The target is a DUF7344 domain-containing protein from Halobacteria.

Target sequence: MIPVGTDRSVVSESRLDAALSLVADRQRRRVIRRLRTDSDGETTFEELVDDLHDADATESLPADTDREGLEIRLIHSHLPKLADHGLIEHRRDEGVIRYRPDERVEAVLDALPTEHEPTPYGT

Starting binder sequence: SEDEEDDEELRRFLEVLKSYSDDEKEEYFKLFVMFMRIFRDNGYTDEERRRLFREFLEAMRSRNRERLEEFREMLIRMVERRRRRRRRRRR

Here is the predicted structure of the unmutated complex.
């Protein structure tokens, strides 16, 4: 019996644990970073796939990251996990994804270096 | 790769953090973010950052609050030192 206010032996993940779990995956960090770049906080699934696929080609990612494989992982893994933790609203009938920033996720991403940031040569 | 090492560091931090109470998790998360920002802002090498991060995780694993406070004080001093250098450059 697992009543409200009493933890079961399998403890529910805290919001902080969830945030860290989300950002501890390279592909999810790339998804979140792409979603952050939209000024209105919305993008289409096709735009997200296009942008991520173009970035994968630039970074020479593994062959199993072709467009169809990326679409499958987004639909069945990454987007559901982000939605479950409140970082996105995914309206599949419209193909629209709305980003809902999380302060903890943002803090971790801002503290990590990006792959495309120039190295400081003047140091 | 750097992304794979970032994945490992984040997973190790999460693993250690899960052993703490929810109240303590917030405290150590803030310390973790401060640690990462300071290393990025102060031009430490990746090797130095990884070494100090491992020391931070060991202090968390050992529940050594005194050592964790020493890390907090060190980070605060580094932030203050950077602010003083930026003020002098603007003059």
């Amino acid at each position: 019996m697992i009543p409200v206010g009493t933890d079961r032996s399998v403890v529910s993940e805290s919001r902080l644990d969830a945030a860290l779990s989300l950002v501890a995956d390279r592909q999810r960090r790339r998804v979140i970073r792409r979603l952050r770049t939209d000024s209105d906080g919305e993008t289409t699934f096709e735009e997200l796939v296009d942008d991520l696929h173009d970035a994968d080609a630039t970074e020479s990612l593994p062959a199993d990251t072709d467009r169809e494989g990326l679409e499958i992982r987004l639909i069945h893994s990454h987007l559901p996990k982000l939605a479950d933790h409140g970082l996105i609203e995914h309206r599949r009938d419209e193909g629209v994804i709305r980003y809902r920033p999380d302060e903890r996720v943002e803090a971790v991403l801002d503290a990590l270096p990006t792959e495309h940031e120039p190295t400081p040569y003047g140091t | 790769s750097e992304d794979e090492e970032d994945d490992e560091e984040l997973r190790r931090f999460l693993e250690v953090l899960k052993s703490y109470s929810d109240d303590e998790k917030e405290e150590y998360f803030k310390l973790f973010v401060m640690f990462m920002r300071i290393f990025r802002d102060n031009g430490y090498t990746d090797e130095e950052r990884r070494r100090l991060f491992r020391e931070f995780l060991e202090a968390m694993r050992s529940r050594n609050r005194e050592r964790l406070e020493e890390f907090r004080e060190m980070l605060i001093r580094m932030v203050e030192r950077r602010r003083r250098r930026r003020r002098r450059r603007r003059r």

All structures and binding effects described here are computed predictions, and none has been measured.

Q: With L10K + D22E + E26P, does the binder become less sticky toward the target?

A: Yes, far less by prediction, with no reliable bound arrangement. In binder helix 1, L10 lay against the target's V23 and A24. In helix 2, D22 grazed target S14 and E26 formed a salt bridge with target R104. Lysine brings charge to a greasy patch and proline disrupts helices, so either could be responsible.

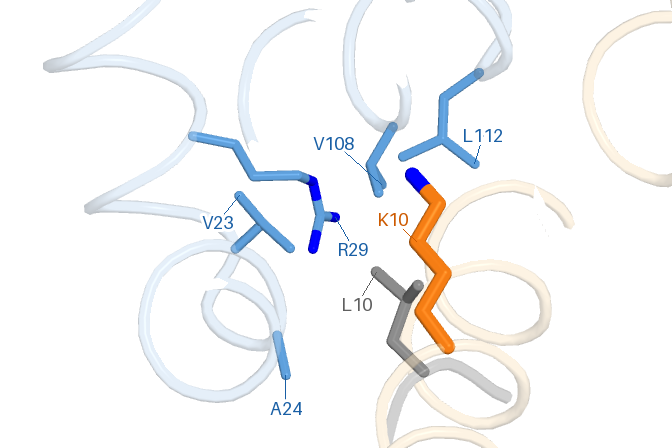
L10K is overlaid on the earlier pose near target V23 and A24, with the old side chain gray, the new one orange and target residues blue. Each close-up shows one of several predicted models, with close polar atoms joined by dashes; only those that persist from model to model count as bonds in the text.

Q: What would you anticipate from E26M + F29K + R37L?

A: A steep predicted decline, with no dependable pose. These helix 2 swaps remove the acid paired with target R104, the arginine resting on target A111, and the ring lying among target L16, L20, R104 and V108. Lysine seems ill suited to that largely hydrophobic site, though its effect is not isolated.

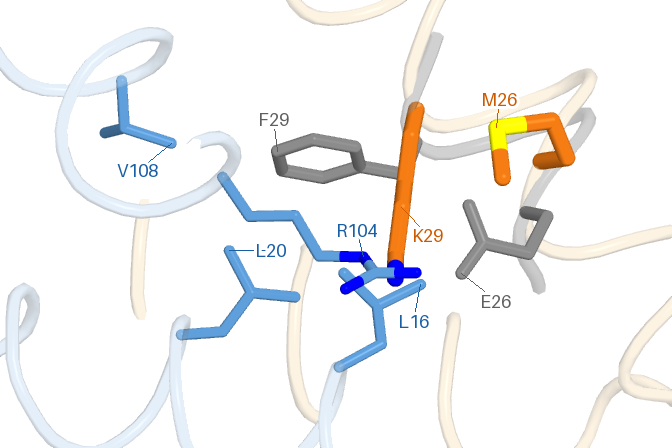
F29K and E26M are overlaid on the earlier pose beside target L16, L20, R104 and V108.

Q: Does D3E + R40K strengthen the binder's hold?

A: No, modelled binding gets weaker. In helix 1, E3 keeps the salt bridge to target R26 and adds a backbone hydrogen bond with target R29. In helix 2, K40 keeps arginine's hydrogen bond to the target's D110 backbone and adds one to L112, but loses the salt bridge to E117. That loss may outweigh the gains.

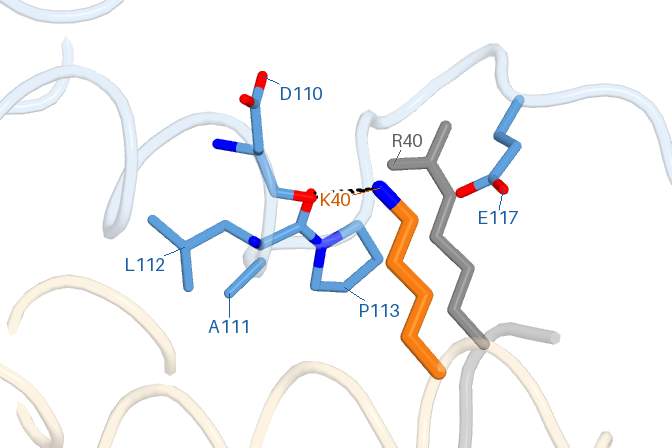
R40K is shown with target D110, L112 and E117.

Q: Is D7P + L14Y + R40Y a stronger or weaker binder than the best design so far?

A: Much weaker, by prediction, and it cannot be placed reliably. In helix 1, D7 bonded to the target's R26 backbone and paired with its R29, while L14 touched target D17, L20 and S21. Proline cannot supply those polar links, and the tyrosines add bulk, one also removing binder R40's charge. Any could contribute.

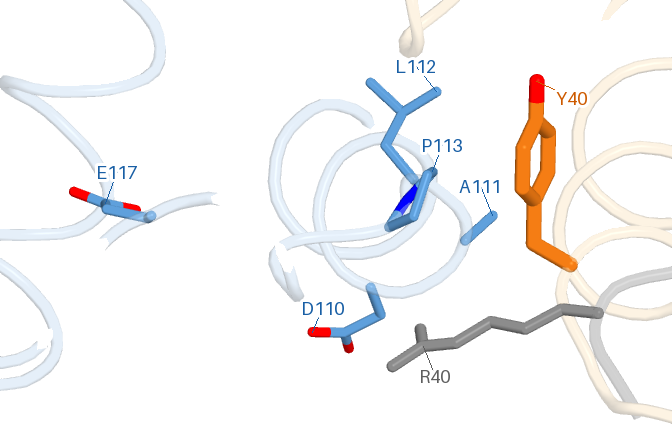
R40Y is shown near target D110, A111 and E117.

Q: If F13Y + M36L were made, would binding suffer?

A: Yes, it is expected to suffer badly, leaving no trustworthy pose. F13 in helix 1 leaned on target L20, and M36 in helix 2 on target A111 and L112. Perhaps these nonpolar surfaces reject an added hydroxyl or a branched side chain.

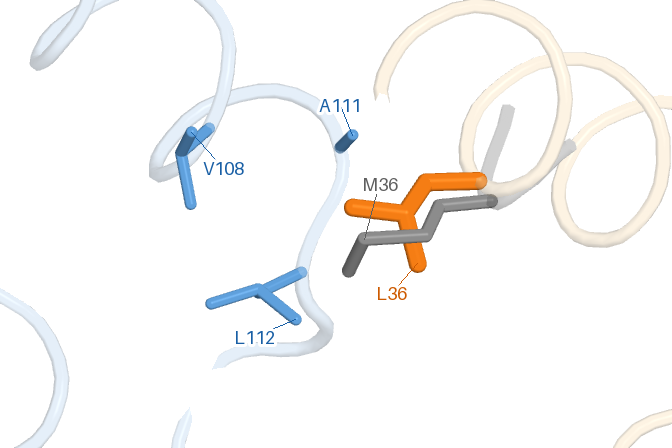
M36L is shown with target V108, A111 and L112.

Q: Would L14H + D22E be a stronger or weaker candidate?

A: Stronger, the prediction suggests, and both swaps are carried forward. Binder H14 keeps leucine's contacts with target D17, L20 and S21 and adds a hydrogen bond to D17, plausibly suiting this partly polar spot. Binder E22 brings a like charge near that same aspartate, making histidine the likelier, though unproven, source of the gain.

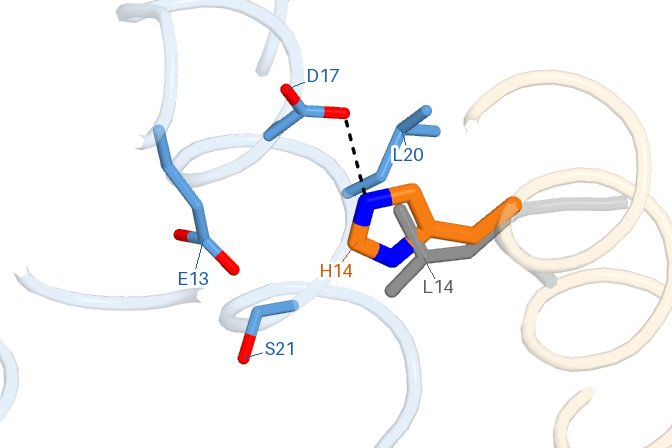
L14H is shown with target D17, L20 and S21.

Q: Does E26Q + F29I make the binder less sticky?

A: Yes, computed binding falls sharply, and no convincing pose emerges. Glutamine lacks the charge that paired with target R104. Isoleucine is hydrophobic but may not span target L16, L20 and V108 as the ring did.

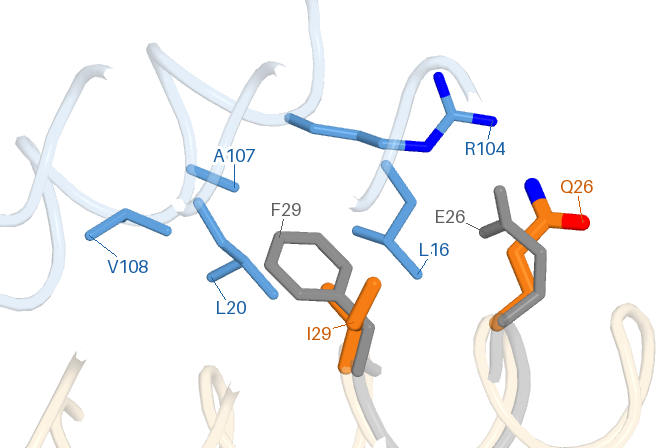
F29I and E26Q are overlaid on the earlier pose near target L16, L20, R104 and V108.

Q: What outcome would you expect from L17H + K25D?

A: A large predicted decline. In helix 1, H17 touches target D17 and L20 as well as leucine's partner, L16, but puts a polar ring against greasy residues. In helix 2, reversing K25's charge removes its salt bridge to target D17. Binder D3 also loses its bridge to target R26. The new contacts apparently cannot compensate.

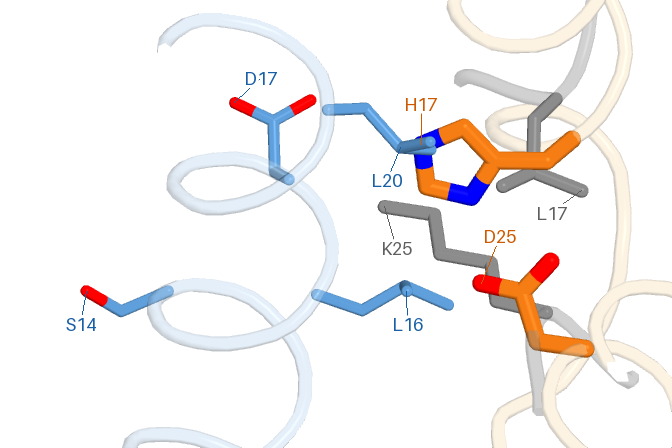
L17H and K25D are shown with target L16, D17 and L20.

Q: Does D3E + D6S + L10I tighten the binder's grip?

A: Yes, modelled binding strengthens, and all three helix 1 swaps join the best design so far. Binder I10 adds target L20 to its contacts with V23 and A24, perhaps filling that patch better. Binder E3 trades the salt bridge to target R26 for a backbone hydrogen bond with target R29, while binder S6, like the aspartate before it, only skims the target. No swap can take sole credit.

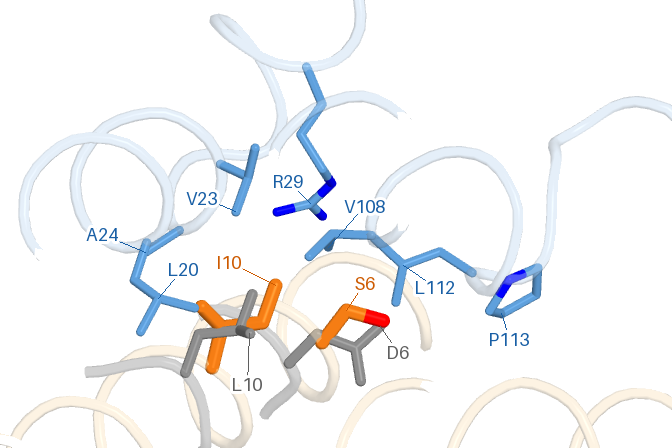
L10I and D6S are shown near target L20, V23, A24, R29 and L112.

Q: Is R40K + N42Y stronger or weaker than the best design so far?

A: Neither, it is predicted to be about on par and is not kept. In this background, binder R40 bonds to the target's D110 backbone and touches P113, without the E117 bridge. Lysine keeps that bond and reaches target L112, apparently a fair exchange. Binder position 42, in helix 2, makes no lasting contact either way.

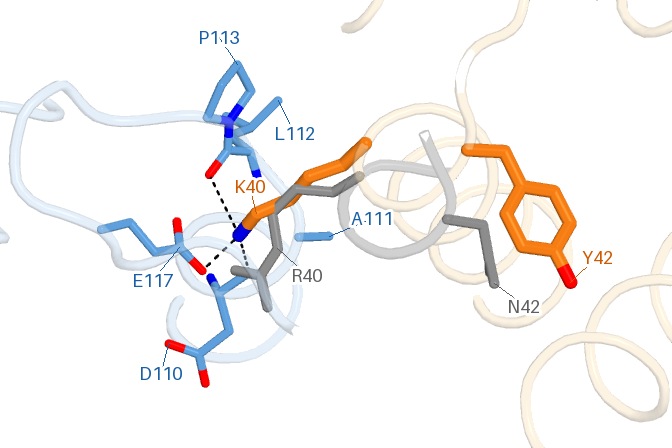
R40K and N42Y are shown near target D110, L112 and P113.

Q: Would binding suffer with D23K + R37K?

A: No, it is expected to hold steady, and neither helix 2 swap is adopted. Binder position 23 stays clear of the target, and lysine rests on target A111 as arginine did, probably because both have long hydrocarbon stems.

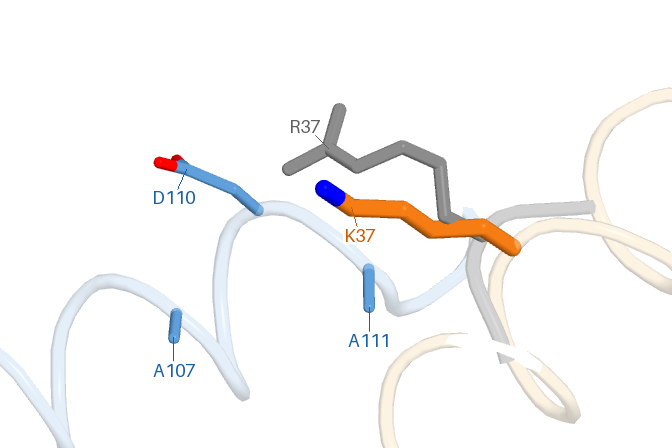
R37K is shown with target A107, D110 and A111.

Q: Would L17F + K25F + E26K make a stronger or weaker candidate?

A: Far weaker, it seems from the model. Both new rings reach target L16 and L20, but the binder's salt bridges to target D17 and R104 vanish, and binder K26 touches L16 instead. Extra hydrophobic contact seems a poor substitute for the charge pairs.

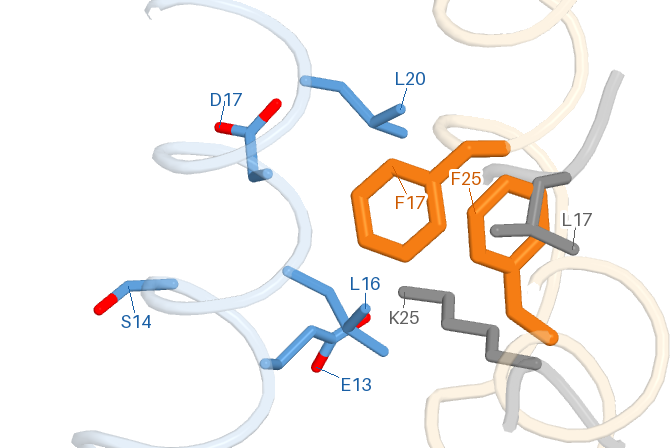
L17F and K25F are shown with target L16, D17 and L20.

Q: With R37K + D46T, does the binder lose stickiness?

A: No, it is predicted to be about equally sticky, and the best design so far stands. Binder K37 again preserves the contact with target A111. Position 46, in binder helix 3, has no regular target partner before or after.

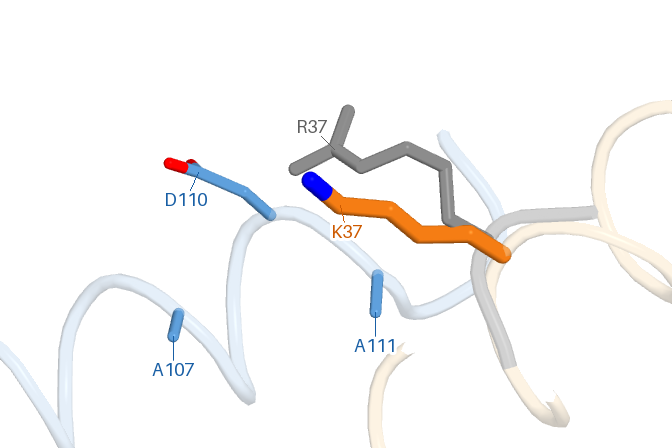
R37K is shown beside target A111 and D110.

Q: What would you anticipate from E2D + R40A + D41E?

A: Essentially no predicted change, so none is retained. Binder position 2, in helix 1, loses a faint touch on target P113, and position 41, in helix 2, remains unengaged. Binder A40 gives up the bond to target D110 and only brushes A111 and P113, suggesting that bond is dispensable here.

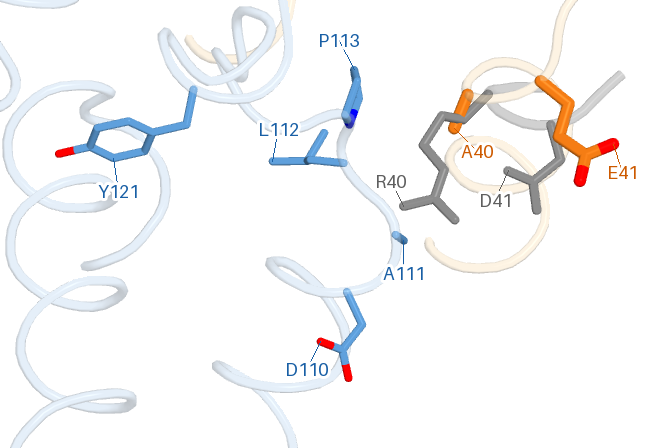
R40A and D41E are shown near target D110, A111 and P113.

Q: Does E3N + D7Y + R40E strengthen the binder's hold?

A: No, computed binding gets much weaker. Binder N3 loses the backbone hydrogen bond with target R29. Binder Y7 still touches the target but forfeits the salt bridge to R29 and the bond to R26's backbone, and binder E40 disengages. Stripping two acids from beside the target's arginines is a plausible cause, though the charge reversal at 40 may contribute.

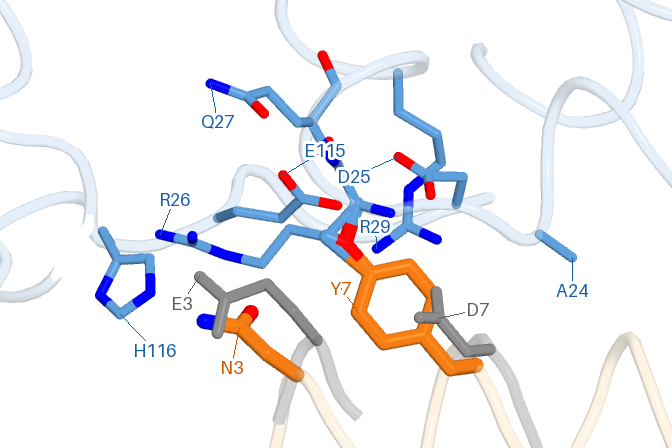
D7Y and E3N are shown with target A24, D25, R26 and R29.

Q: Is K25L + R40K stronger or weaker than the best design so far?

A: Much weaker, by prediction. Binder L25 touches target L16 instead of pairing with D17. Binder K40 loses contact, and binder M36 slips off target V108 and A111. Since R40K was tolerated alongside N42Y, the missing salt bridge is the leading suspect.

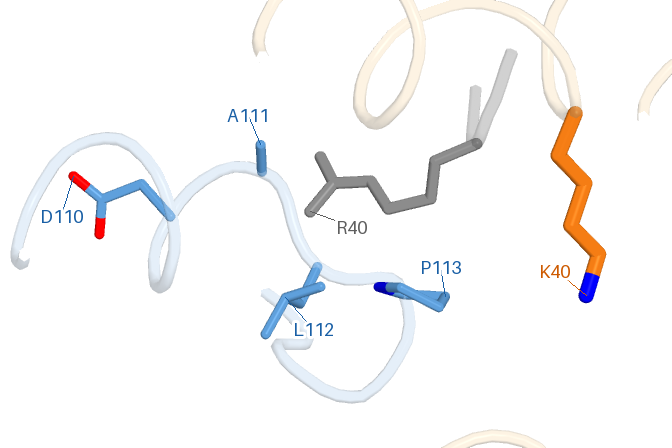
R40K is shown near target D110, A111, L112 and P113.

Q: If F29Y + V33F were made, would binding suffer?

A: Yes, heavily, according to the model. Binder Y29 gains a hydrogen bond to the target's R104 backbone but loses A107. In the same helix, F33 touches target V108 and A111, whereas valine sat on A107, and binder M36 leaves V108. The added bulk may disturb a close fit.

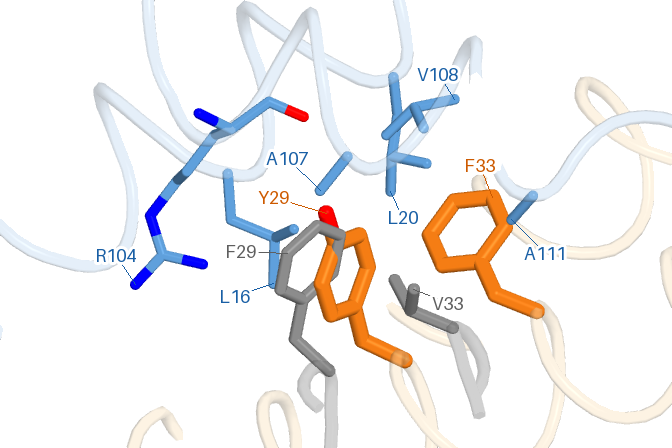
F29Y and V33F are shown with target R104, A107, V108 and A111.

The best design overall carries D3E + D6S + L10I + L14H + D22E and is predicted to bind better than the start, with a confidently modelled interface.

Final binder sequence: SEEEESDEEIRRFHEVLKSYSEDEKEEYFKLFVMFMRIFRDNGYTDEERRRLFREFLEAMRSRNRERLEEFREMLIRMVERRRRRRRRRRR

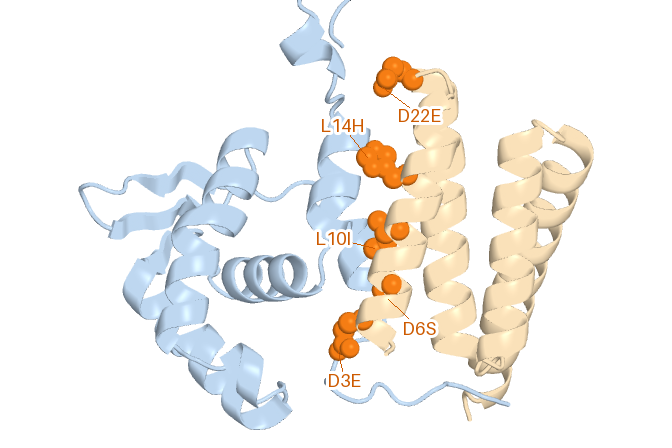
The final complex shows the target in pale blue, the binder in pale orange and the changed side chains as orange spheres.

For this target, the predictions favor a closely fitted hydrophobic core bordered by polar partners. Binder I10, F13 and L17 cover target L16, L20, V23 and A24, while binder F29, V33 and M36 extend that cover across target A107, V108, A111 and L112. Around them, the favored binder residues are acids at 3 and 7 by target R26 and R29, histidine at 14 and lysine at 25 for target D17, and glutamate at 26 for target R104. Binder position 37 tolerates lysine, and 40 can accept lysine or alanine, depending on the accompanying swaps.

The predictions argue against prolines in the contacting helices, charge or extra bulk in the core, and removing the salt bridges at binder positions 7, 25 and 26. Because every mutant combines swaps, these individual preferences remain inferences.